# Designing a minibinder against Campylobacter cytochrome c553

Target, cytochrome c553 (soluble cytochrome f) from Campylobacter: MKIYHIATAVLALNFSLLAADGAAIYKKCAACHGEKADVKYANKVPALTSISKEDRIKALQGYKDGSNNNFGMGKVMQLHAKNLSDEDMATVSEYIDSLK

Starting binder: SREERIKRKLRRRLRIVIREVKRKIREKAGDDKEKRKQIVREGVGKAYQAAVDVIEEENAEDIEQELIDVADEAREELMALAQ

Folding the sequences together gives this model.
Amino acid sequence: MKIYHIATAVLALNFSLLAADGAAIYKKCAACHGEKADVKYANKVPALTSISKEDRIKALQGYKDGSNNNFGMGKVMQLHAKNLSDEDMATVSEYIDSLK
Amino acid sequence: SREERIKRKLRRRLRIVIREVKRKIREKAGDDKEKRKQIVREGVGKAYQAAVDVIEEENAEDIEQELIDVADEAREELMALAQ
């Protein structure tokens, strides 16, 4: 009973932490990029749906490691990208493709 | 504590951002929902820029997530204005 309770809680917690889907990851991004990822932010950041899935992932990786400062947004995007794993980046980019 | 002082600094700047967004909505958008959304999006960007600025000014990389959380609260308040 106590081993079952501990294992159940650990599995549920791990599943919740690992089970982020693209919509959940994108929810914060929508504030600037639009609910359908179709907003050209500040008249200079292209709509995310106009960028290829692979180029979105590369951009996020560059924001996270500080190498990308495209459009002057690099430091703000780095705040957000630092919390994304490579899997999260792929997942959210796939979700954005679904919004086209 | 140092963390609480830095959070208060950021919250003061975020109040200014939110106040300016409300003013711009009132003066420039009226009932134009698309213009309101645009003003809010720009405000959200400024909120996170304020967090970036405070992190740099205070050398506060050690509490970066705590400052992001404060800016996230401002984002939620700003997004409510877009509805």

All structures and outcomes here are predictions, and none has been checked by experiment.

## 1. What does M79F do on the binder's helix 3?

Predicted affinity decreases sharply. The binder's Met79 packs against the target's Ala31, but with phenylalanine the model cannot place the binder reliably. A rigid ring may fit poorly where a flexible chain lies comfortably.

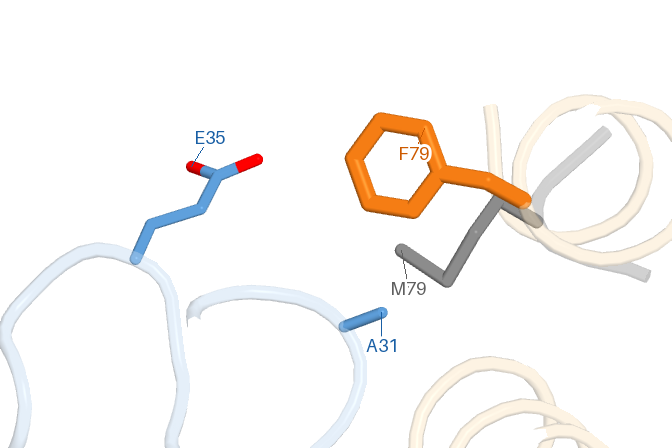
M79F beside the target's Ala31 and Glu35, with the old side chain gray, the new one orange and target residues blue. These views use one predicted model apiece and draw its polar contacts as dashes; the discussion ignores those that don't recur across predictions.

## 2. How does the binder respond to E42Q/D72Y/M79E?

This variant scores far below the starting design, with no dependable binding geometry. Originally, the binder's Glu42 grazes the target's Tyr41, Asp72 forms a salt bridge with target Lys28, and Met79 meets target Ala31. Losing the charge pair could be costly, but the three effects cannot be separated.

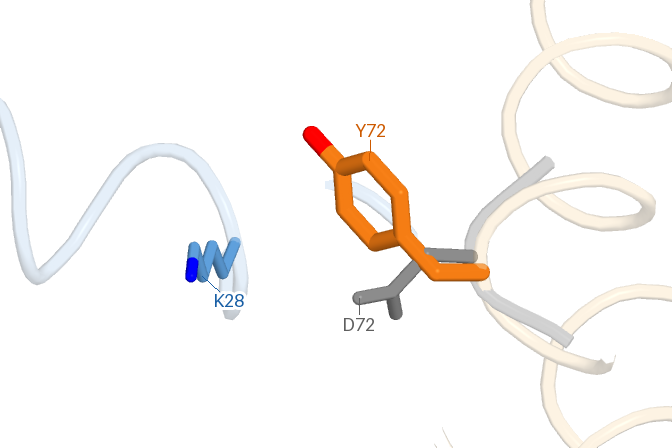
D72Y near the target's Lys28.

## 3. What follows from R75W on helix 3?

The binder is predicted to bind more weakly. Its Arg75 lies against the target's Lys28 and Ala31, whereas tryptophan lies against Lys27 and Lys28. Binder Tyr48 also loses its packing on target Val76, suggesting that the ring disturbs the fit beyond its own neighborhood.

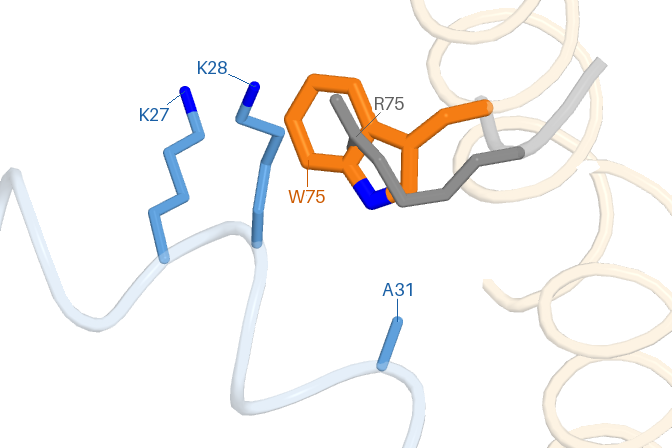
R75W with the target's Lys27, Lys28 and Ala31.

## 4. What happens with Y48W/Q49L/D72Q?

Predicted affinity is much lower, and no convincing complex emerges. In the starting binder, Tyr48 rests on the target's Val76 and His80, Gln49 also touches Val76, and Asp72 pairs with target Lys28. Both packing and charge change, so no single substitution can be blamed.

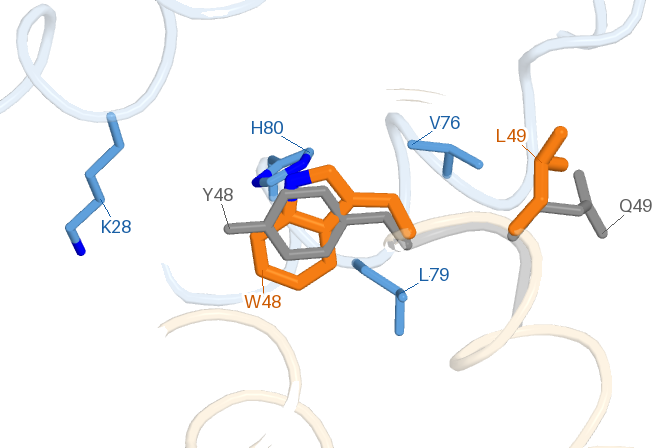
Y48W and Q49L near the target's Lys28, Val76, Leu79 and His80.

## 5. How does E64I fare on helix 3?

It is expected to reduce affinity. Like the binder's Glu64, isoleucine packs against the target's Leu79 and Lys82, but it cannot form the salt bridge with Lys82. It apparently gives up a charge pair without compensation.

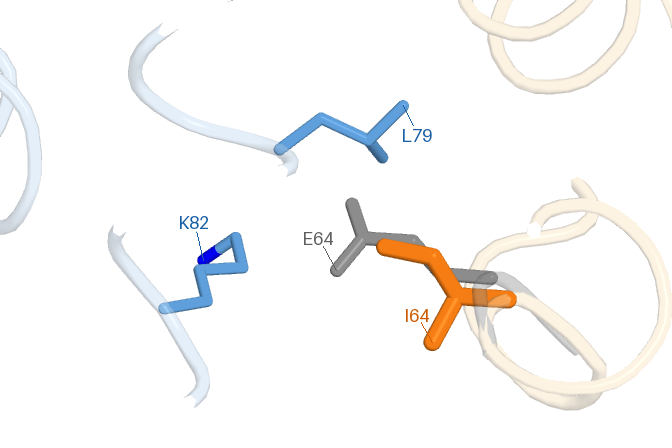
E64I beside the target's Leu79 and Lys82.

## 6. And what about E64W?

Predicted affinity is essentially unchanged, so the starting design remains the running best. Tryptophan also loses the salt bridge, but covers the target's Asn83 as well as Leu79 and Lys82. Meanwhile, binder Glu61 pairs with Lys82 and binder Ile68 reaches target His80. These gains plausibly offset the loss.

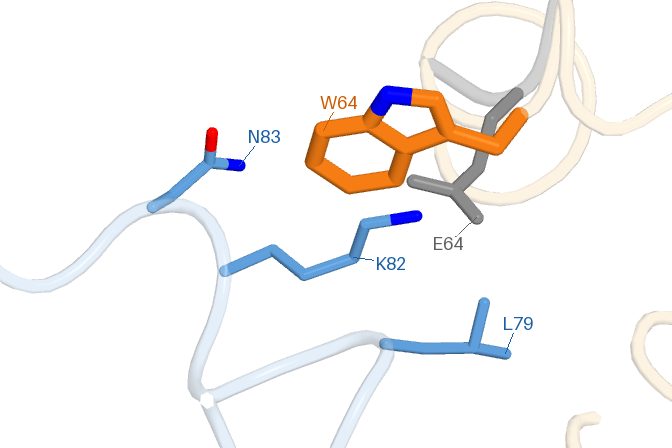
E64W with the target's Leu79, Lys82 and Asn83.

## 7. What difference does V54I make on helix 2?

The variant scores level with the running best and is not kept. Neither valine nor isoleucine at binder position 54 makes lasting contact with the target, which probably explains why the extra carbon goes unnoticed.

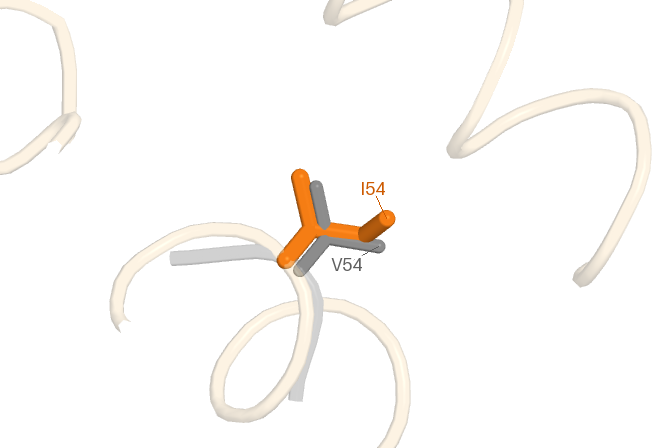
V54I, with no target residue close enough to be drawn.

## 8. Where does Y48N leave the binder?

It is predicted to bind far more weakly. The binder's Tyr48 presents a broad ring to the target's Val76 and His80, and with asparagine the model finds no trustworthy pose. A small polar amide probably cannot replace that packing surface.

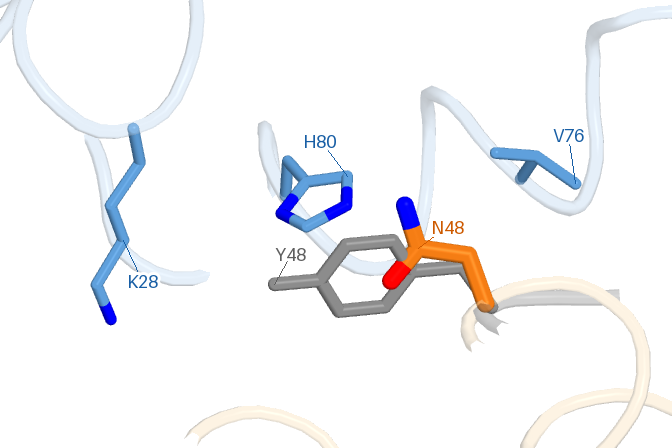
Y48N near the target's Lys28, Val76 and His80.

## 9. What comes of E42L on helix 2?

Predicted affinity increases, and this variant becomes the running best. The binder's Glu42 only brushes the target's Tyr41, while leucine packs against both Tyr41 and Ala42 in that loop. An aromatic ring and a methyl group likely suit a hydrocarbon partner better than a carboxylate, which is costly to strip of water.

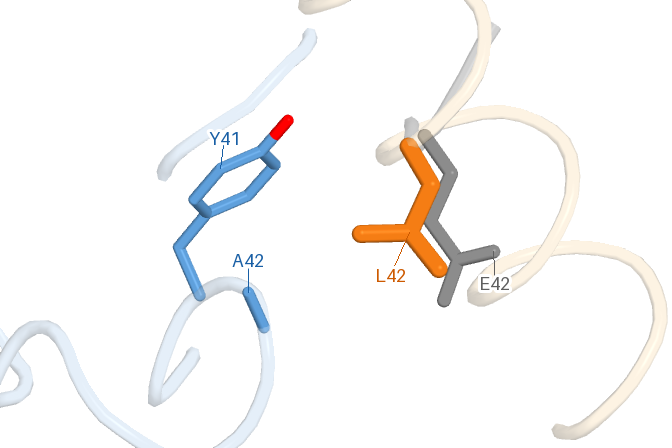
E42L beside the target's Tyr41 and Ala42.

## 10. What is the effect of R41F/A51L/E56Q?

The combination scores far below the running best, and its placement on the target is uncertain. Beforehand, the binder's Arg41 lies across the target's Cys32, Val39 and Tyr41, while Ala51 and Glu56 only skim target Leu79 and Lys75, respectively. Replacing the well-packed arginine is a plausible cause, though it is never tried alone.

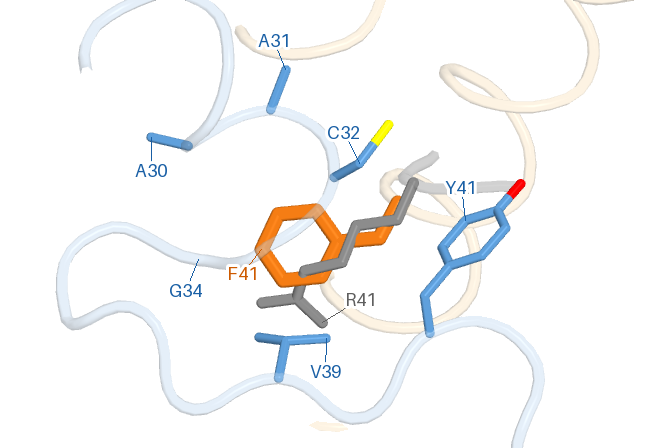
R41F among the target's Ala30, Ala31, Cys32, Gly34, Val39 and Tyr41.

## 11. What does I68A change on helix 3?

This substitution is expected to enhance affinity, and it joins E42L in the running best. The binder's Ile68 packs on the target's Leu79, whereas alanine makes no consistent contact here, so the contacts do not explain the gain. Perhaps the smaller residue relieves crowding or steadies the helix.

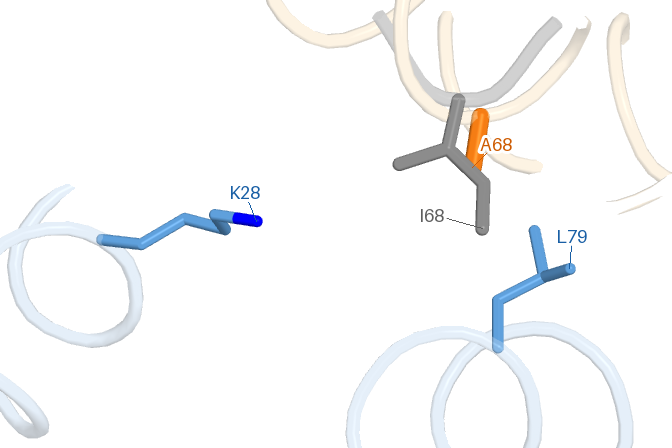
I68A near the target's Lys28 and Leu79.

## 12. How do Q38E/E64W/M79E act together?

Predicted affinity is higher, and all three are carried forward. The binder's Glu38 just reaches the target's Asn43, whereas Gln38 had no stable contact. Binder Trp64 gives up the salt bridge with target Lys82, keeps the packing on Leu79 and Lys82, and adds Asn83. Binder Glu79 meets target Ala31, as methionine did.

E64W alone made no difference in an earlier background, and M79E appeared in a combination with much lower predicted affinity. The credit here belongs to the group.

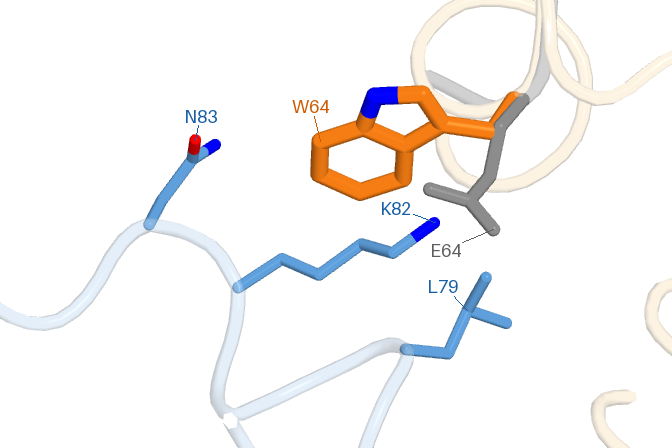
E64W with the target's Leu79, Lys82 and Asn83.

## 13. What happens when E79D shortens the side chain?

Predicted affinity decreases. The binder's Glu79 packs against the target's Ala31, which aspartate scarcely reaches. The charge is the same, so length seems to matter. Taken with methionine and phenylalanine, this suggests a preference for a long, flexible chain.

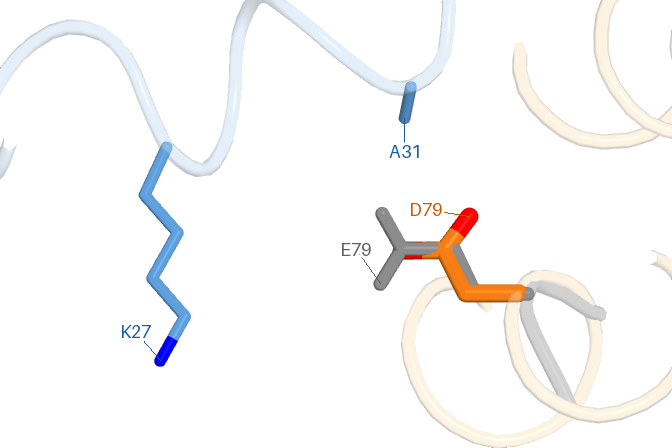
E79D near the target's Lys27 and Ala31.

## 14. How does Q49G/I55W/W64F compare?

It is expected to reduce affinity greatly. Glycine at binder position 49 retains little of glutamine's contact with target Val76, and binder Tyr48 loses Val76 too. Binder Trp55 merely grazes the target's Lys75 and Gln78, where isoleucine grazed Leu79. Binder Phe64 keeps target Leu79 and Lys82 but misses Asn83. Several losses probably add up, and their shares are unknown.

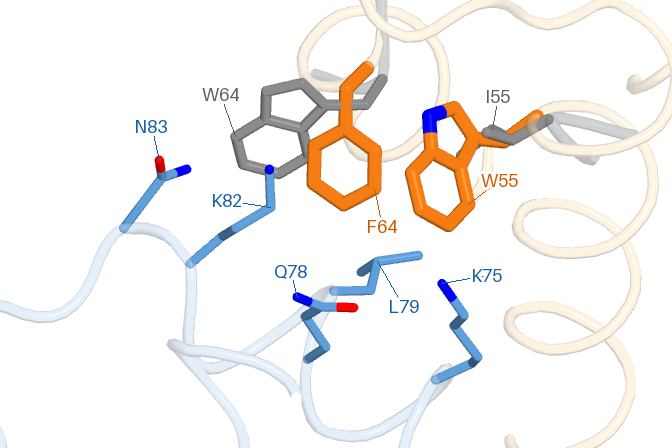
W64F and I55W near the target's Lys75, Gln78, Leu79, Lys82 and Asn83.

## 15. What does G45W do on helix 2?

The variant is predicted to bind much more weakly. The binder's Gly45 lightly touches the target's Cys32, Tyr41 and Val76. Tryptophan packs on Val76, but binder Leu42 loses both target Tyr41 and Ala42. The ring may act as a wedge where the helix needs to approach closely.

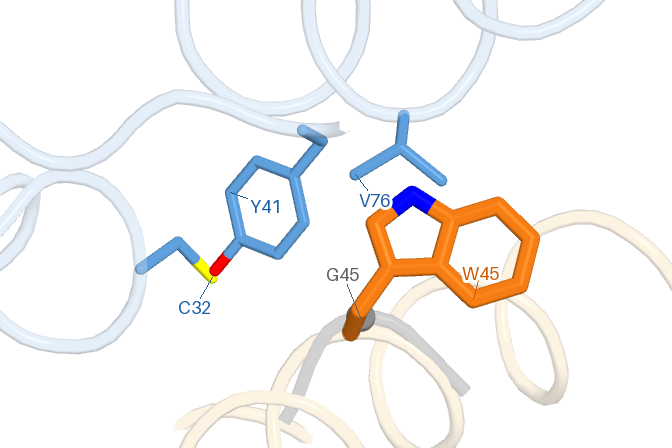
G45W among the target's Cys32, Tyr41 and Val76.

## 16. What results from W64I?

Predicted affinity drops steeply. Isoleucine keeps contact with the target's Leu79 and Lys82 but loses Asn83, which the binder's Trp64 covers. As in trial 5, hydrophobicity alone appears insufficient: isoleucine offers neither glutamate's charge nor tryptophan's breadth.

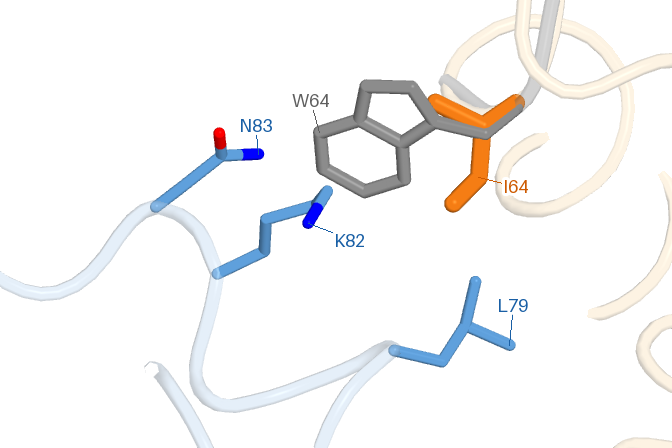
W64I beside the target's Leu79, Lys82 and Asn83.

## 17. How does the interface respond to G45E?

This variant scores far below the running best. In place of glycine's light contacts, glutamate hydrogen-bonds to the target's Tyr41 and packs on Tyr41 and Met73. However, binder Leu42 loses target Ala42, and binder Trp64 loses target Leu79. Two very different side chains at position 45 both cost contacts elsewhere, which suggests a lack of room.

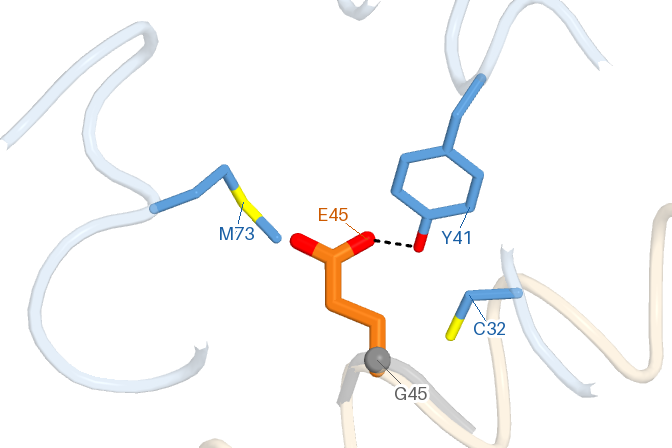
G45E among the target's Cys32, Tyr41 and Met73.

## What does this target want from a binder?

The overall best design comes from trial 12 and carries Q38E/E42L/E64W/I68A/M79E. Its predicted affinity is far higher than that of the starting binder, and its interface is modelled with confidence.

Final binder: SREERIKRKLRRRLRIVIREVKRKIREKAGDDKEKRKEIVRLGVGKAYQAAVDVIEEENAEDIWQELADVADEAREELEALAQ

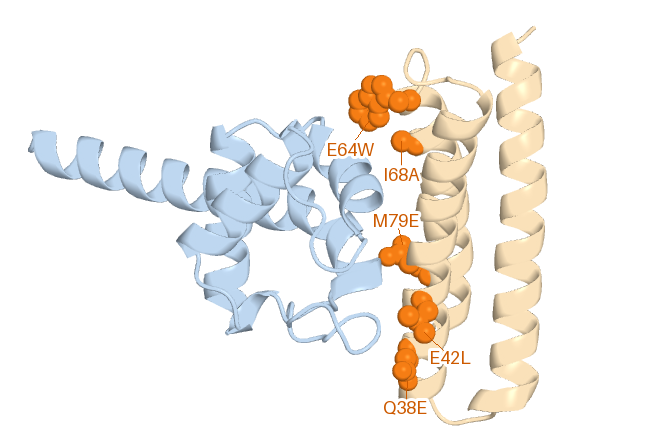
The final complex, with the target pale blue, the binder pale orange and side chains that differ from the start as orange spheres.

On the binder's helix 2, the predictions favor a nonpolar Leu42 against the target's Tyr41 and Ala42, a tiny Gly45, and an aromatic Tyr48 against target Val76, Leu79 and His80. Binder Arg41 and Val44 cover the area around target Cys32, while Gln49 and Val52 meet target Val76, though none of these four is varied alone.

On helix 3, they favor a broad Trp64 across the target's Leu79, Lys82 and Asn83, and a small Ala68, which does touch Leu79 in the final model. Long, flexible side chains suit binder positions 75 and 79 beside target Ala31. Polar contacts complete the interface: binder Glu61 and Asp72 form salt bridges with target Lys82 and Lys28, respectively, and binder Gln65 hydrogen-bonds to target Asn83.

The predictions disfavor bulk at binder position 45, a small polar residue at 48, isoleucine at 64, rings at 75 or 79, and a shortened acid at 79. They favor adding a contact only where the surrounding packing survives it.